# Side-chain choices in a minibinder against Cmr5

The target is the CRISPR type III-B/RAMP module-associated protein Cmr5 from Cyanophyceae.

Target sequence: MTFDPRTIATPVYEALSGLRTQYNNQDARLKEQKSQAVELYTYLSTWGIMRLKAEETALSQDGKKDVVKKYFACLEQLSEIKNLANSDGLKTLKTLGTDEYLGLTGLGLTVAQEFSFWANAIYHDIKGE

Starting minibinder: SPEEERERLRQYFEAVDEAMEDDIGLLKEVAENNKSPEKRAAAAAFVKVMMAGHAIFLREAEEALQ

The two are predicted to dock like this:
Amino acid sequence: MTFDPRTIATPVYEALSGLRTQYNNQDARLKEQKSQAVELYTYLSTWGIMRLKAEETALSQDGKKDVVKKYFACLEQLSEIKNLANSDGLKTLKTLGTDEYLGLTGLGLTVAQEFSFWANAIYHDIKGE
Amino acid sequence: SPEEERERLRQYFEAVDEAMEDDIGLLKEVAENNKSPEKRAAAAAFVKVMMAGHAIFLREAEEALQ
């Protein structure tokens, strides 16, 4: 599946801009958001998307949870896979057909690259961890 | 309590392990059985890296629970 880069960039930019606006002046939370978004691609290429979904509720740092939740919201929108972003998301991942799962894995890495790019732009003035 | 924290950590590692095994399993199915050579190659590349990551995870989980 080939996506127009502008199609992927818009929801990612809106997700991160929204988080920045919502948590304005909460520097610790913004630092956590930046750190998670910058590292998403490396995380997914190493550990896989199912681990990231399993950690969504287990992460202790609220700013990292913010970004993981937005990541799956963007991925659900772009993939059109229902029930990916909600609490059933891990079950959804486990039950996808294998061709669909491979495509989702590839799309997921592309979306993560966009998160890393926009995080550096949107959080440019926030010192990361 | 230290015992409660250890049990929470164990449950966390078990959930992560299950997730990683399921993820690798789905991609292995593609790598082994898909009709498309291109899809088999792409899935195999993902599996190779993720299996290495899974091995590292298992070592770290064992060390953390000691």

All structures and binding outcomes here are computed predictions, with no affinity measurements behind them.

## The middle of helix 1 and the start of helix 2

The first candidate carries M20Y, replacing a methionine on binder helix 1 that rests against target W47 and R51. It underperforms the starting design in silico by a wide margin. No reliable bound arrangement emerges, so the tyrosine's contacts are unknown. A rigid ring may fit poorly where a flexible methionine can bend around large neighbours.

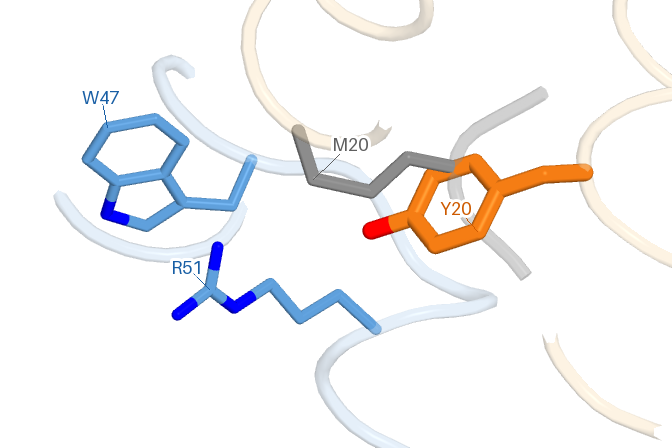
M20Y beside target W47 and R51, with the old side chain in gray, the new one in orange and target residues in blue. In every panel, a dashed line is a polar contact in that particular model; the discussion ignores those that don't recur across predictions.

On binder helix 2, K39M changes a lysine that forms a salt bridge with target D99 and leans on target L102. This mutation is expected to hurt greatly relative to the start, and the binder's placement becomes uncertain. Methionine resembles the lysine's hydrocarbon stem but lacks its charge, which suggests that the pairing with D99 matters.

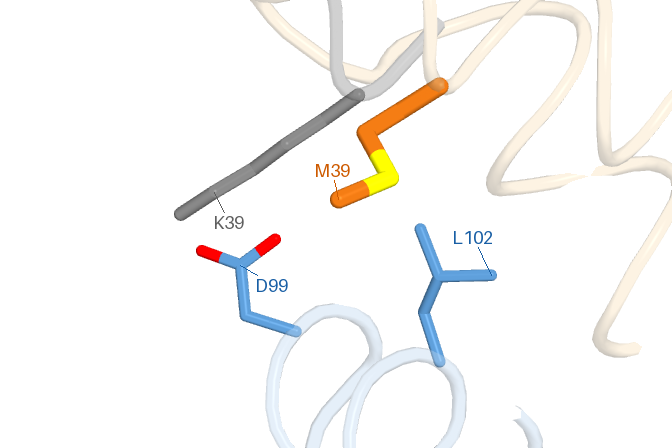
K39M with target D99 and L102.

E29S shortens a helix 1 glutamate that lies against target T98. In silico, the candidate falls far short of the starting design. Its complex is too uncertain to read, but serine probably offers T98 less surface, and it supports a helix less well than glutamate does.

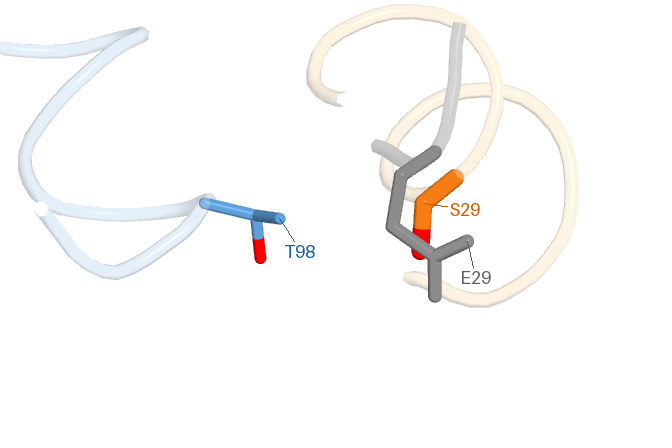
E29S next to target T98.

A42E lengthens a helix 2 alanine that only grazes target L102. The candidate strongly outperforms the start in silico and becomes the best design so far, so A42E is carried forward. Binder E42 now packs against L102. Its methylene groups likely supply the reach that alanine lacks, while the carboxylate can remain in water.

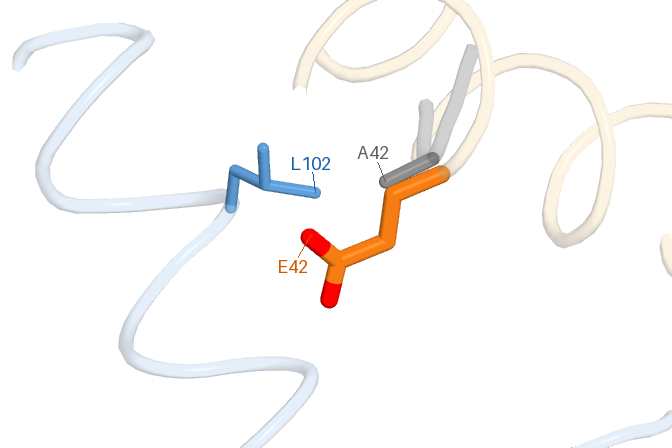
A42E next to target L102.

## Around target Y101 and L102

D23M replaces a helix 1 aspartate that hydrogen-bonds to the backbone of target I49 and M50 and to target Y101, while also packing against the latter two. Compared with the A42E design, it is expected to hurt severely. No dependable binding mode is found. Methionine can offer packing but is a poor hydrogen-bond acceptor, a plausible cause of the loss.

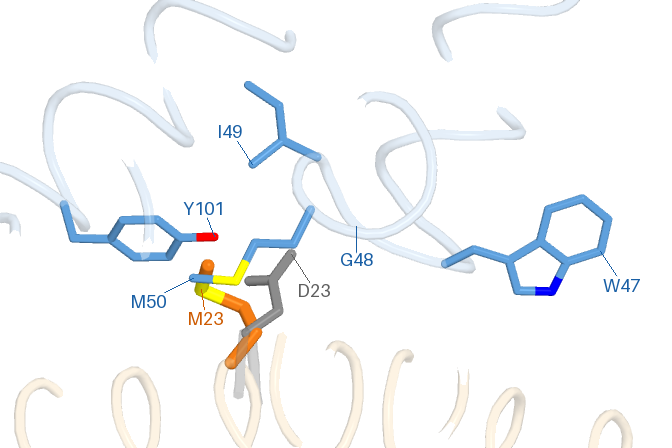
D23M laid onto the earlier design's pose, with target W47, G48, I49, M50 and Y101.

With A43S, a hydroxyl is added to a helix 2 alanine that brushes target L102. The result heavily underperforms the best design so far in silico, and its position on the target is unresolved. So faint an original contact does not explain the drop; alanine may instead be supporting the binder's own fold.

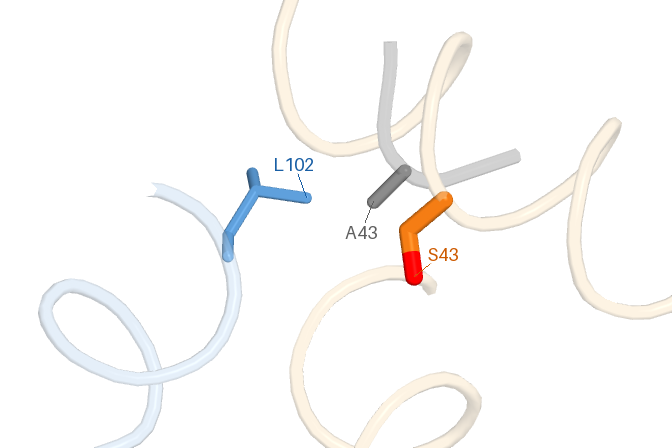
A43S near target L102.

D23L puts leucine in place of the binder aspartate that bonds to target Y101 and the backbone of target I49 and M50. It is expected to hurt badly, and no trustworthy complex results. Leucine branches much as aspartate does but has no side-chain oxygens, so shape alone appears insufficient here.

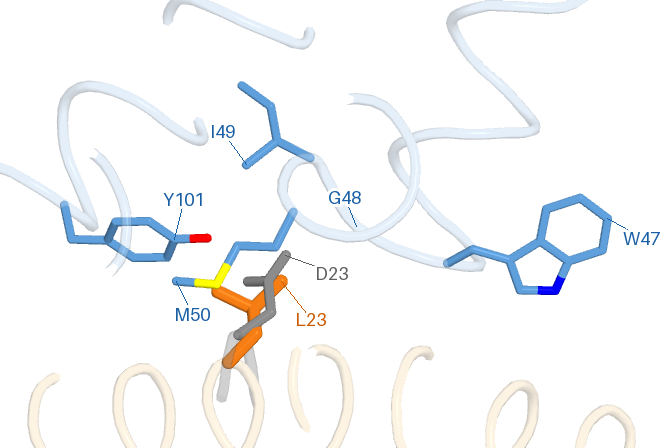
D23L superimposed on the earlier design's pose, with target W47, G48, I49, M50 and Y101.

A43I brings a larger hydrophobic group to the binder alanine at the edge of target L102. Against the A42E design, this candidate underperforms sharply in silico and cannot be placed with confidence. Serine and isoleucine differ in polarity, yet both exceed alanine in size and favor helices less, so the position may need a small helix former.

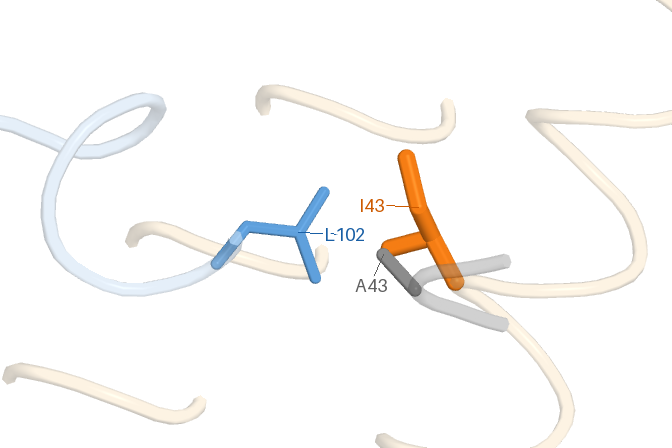
A43I near target L102.

In the loop between the binder's helices, N34S alters an asparagine that hydrogen-bonds to target D99. The mutation is expected to hurt a great deal. S34 makes only marginal contact with D99, and binder V30 loses its packing against target L102. Serine seems too short to keep a bond that may hold this end of the binder in place.

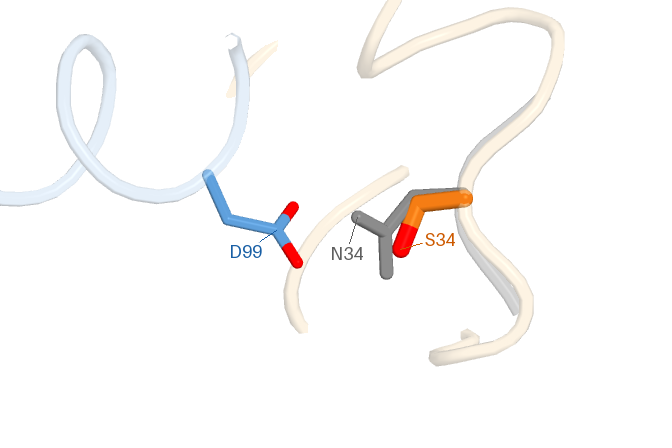
N34S with target D99.

D23V substitutes valine for the binder aspartate that links target Y101 with the backbone of target I49 and M50. In silico it underperforms by a large margin, leaving no credible bound structure. Methionine, leucine and valine vary in shape but are all nonpolar, which points to a need for hydrogen bonding at this position.

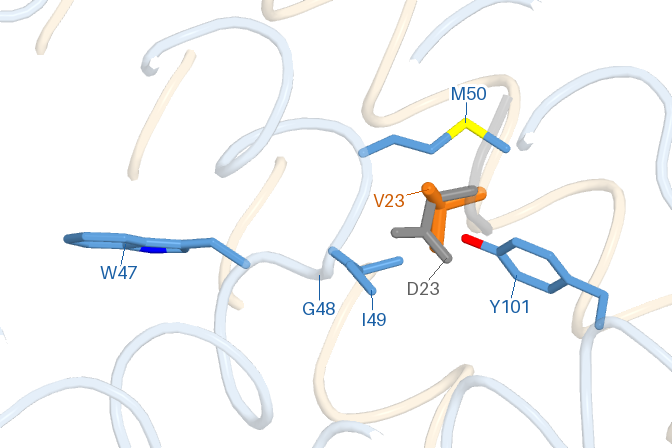
D23V placed on the earlier design's pose, with target W47, G48, I49, M50 and Y101.

## Around target W47, E55 and K94

G53W installs an indole ring on helix 2, where glycine scarcely meets target T46 and W47. Relative to the A42E design, it is expected to hurt severely. The new contacts cannot be assigned reliably. The helix may pass too close to the target here to leave room for tryptophan.

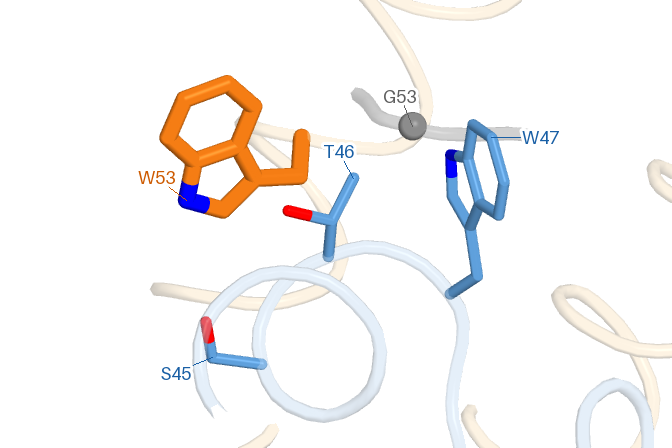
G53W with target S45, T46 and W47.

E18Q neutralizes a helix 1 glutamate that forms a salt bridge with target K94. The candidate underperforms the best design so far in silico. Q18 keeps only a glancing contact with the lysine. Because glutamine is nearly the same size as glutamate, the missing charge is the likely cause.

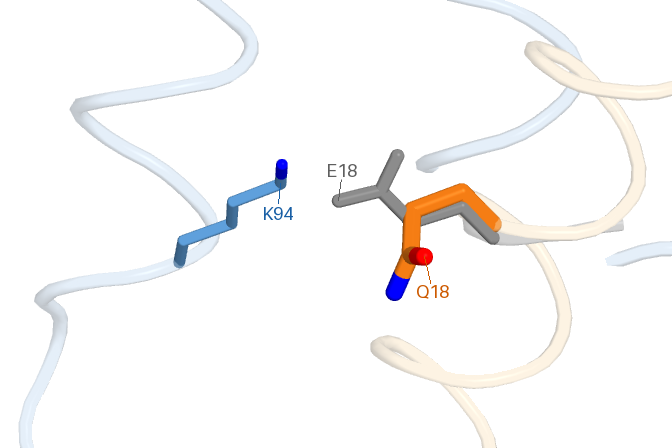
E18Q with target K94.

A19F enlarges a helix 1 alanine that sits against target M50. It is expected to make little difference, and it is not carried forward. F19 reaches target M50, A54, L90 and K94, while binder D23, L27 and F46 gain packing with target G48, T105 and G106, respectively. However, binder Y12 no longer packs against target E55 and A58, nor binder D22 against K94. The ring appears to shift the interface, with gains and losses roughly cancelling.

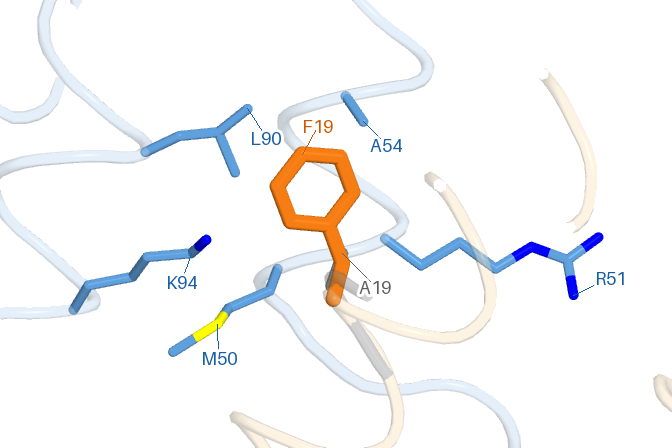
A19F among target M50, R51, A54, L90 and K94.

Y12M removes a helix 1 tyrosine that hydrogen-bonds to target E55 and lies against both E55 and A58. This candidate greatly underperforms the A42E design in silico, with no well-defined complex. Methionine has neither the hydroxyl nor the flat ring, and either could matter.

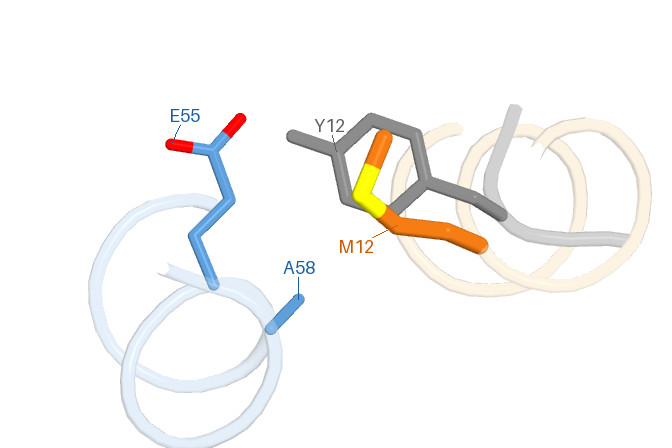
Y12M with target E55 and A58.

Y12N puts a short amide in place of the same tyrosine, with its bond to target E55 and its packing against E55 and A58. The mutation is expected to hurt. N12 holds no consistent contact with the target, probably because it cannot reach. The contacts do not explain why asparagine costs less than methionine.

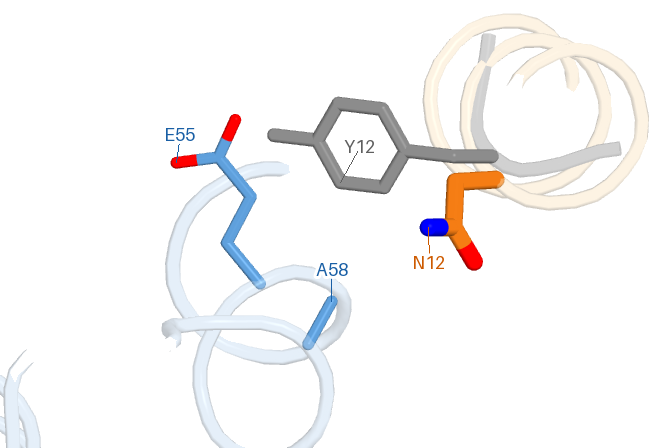
Y12N with target E55 and A58.

F57L trims a helix 2 phenylalanine that lightly touches target R51. The candidate outperforms the A42E design in silico, making A42E+F57L the best design so far. L57 itself only skims target W47 and R51, but neighbouring binder I56 now packs against W47. The benefit may be indirect, with the smaller side chain letting the helix settle against the tryptophan.

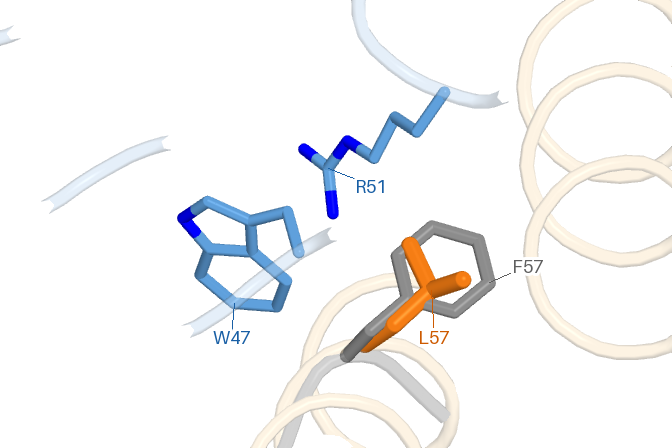
F57L with target W47 and R51.

On this background, Y12H tries a smaller ring in place of the binder tyrosine that bonds to target E55 and covers E55 and A58. It underperforms A42E+F57L in silico. H12 still rests on E55, which binder V16 now touches too, but the hydrogen bond and the A58 contact are gone. Taken with methionine and asparagine, histidine suggests that the site favors tyrosine's combination of length, ring surface and hydroxyl.

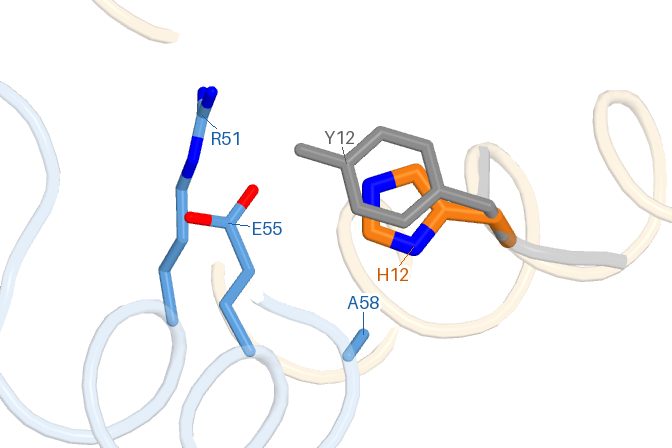
Y12H with target R51, E55 and A58.

M50H changes the binder's own M50, a helix 2 residue that lies against G48 in a target loop. The mutation is expected to help relative to A42E+F57L, and it is kept. H50 packs against target W47, and the backbone of binder G53 gains a hydrogen bond to that tryptophan. Meanwhile, binder D22 loses its packing against target M50, and binder D23 loses its bonds to the backbone of target I49 and M50. Closer engagement of W47 apparently outweighs these losses.

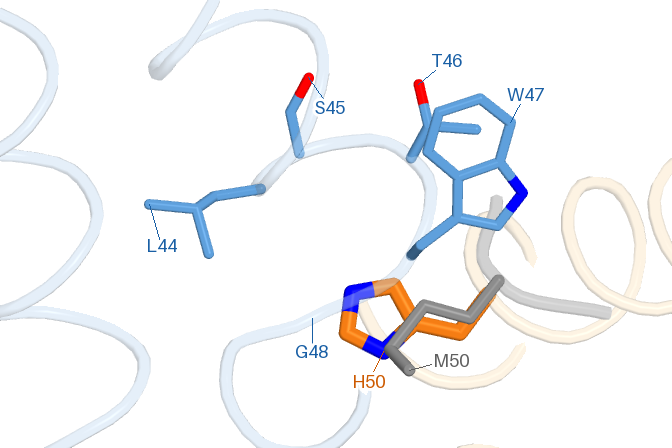
Binder M50H with target L44, S45, T46, W47 and G48.

## The interface as a whole

The best design overall is A42E+F57L+M50H, which far outperforms the start in silico and has a confidently predicted interface.

Final sequence: SPEEERERLRQYFEAVDEAMEDDIGLLKEVAENNKSPEKRAEAAAFVKVHMAGHAILLREAEEALQ

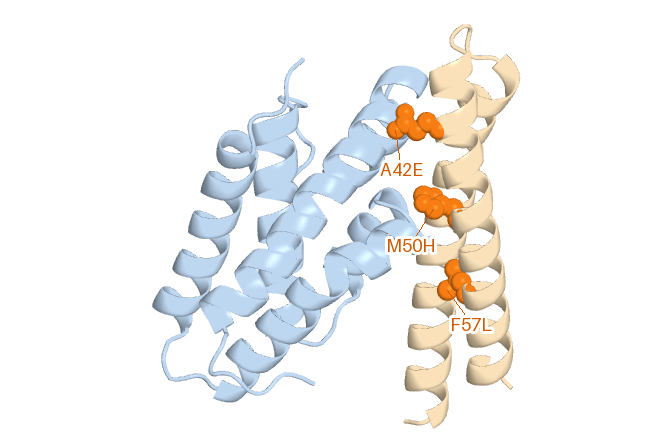
The final complex, with the target in pale blue, the binder in pale orange and side chains that differ from the start as orange spheres.

The predictions favor a binder that covers the hydrophobic surface around target Y101 and L102. Binder L26, L27, V30 and F46 lie across this region, and glutamate at position 42 reaches it better than alanine. Around target W47, the preferred binder residues are a flexible methionine at 20, histidine at 50, glycine at 53 and leucine at 57.

They also favor well-matched polar partners: binder Y12 for target E55, an acidic E18 for target K94, and both N34 and a positive K39 for target D99. Aspartate at binder position 23, which still hydrogen-bonds to target Y101 in the final design, is preferred to every nonpolar replacement tried.

The changes to avoid, by these predictions, are neutralizing the salt bridges, shortening binder residues 12, 29 or 34, putting bulky rings at 20 or 53, and enlarging the alanine at 43. Extra bulk that gains some contacts at the expense of others, as phenylalanine does at binder position 19, brings no expected advantage.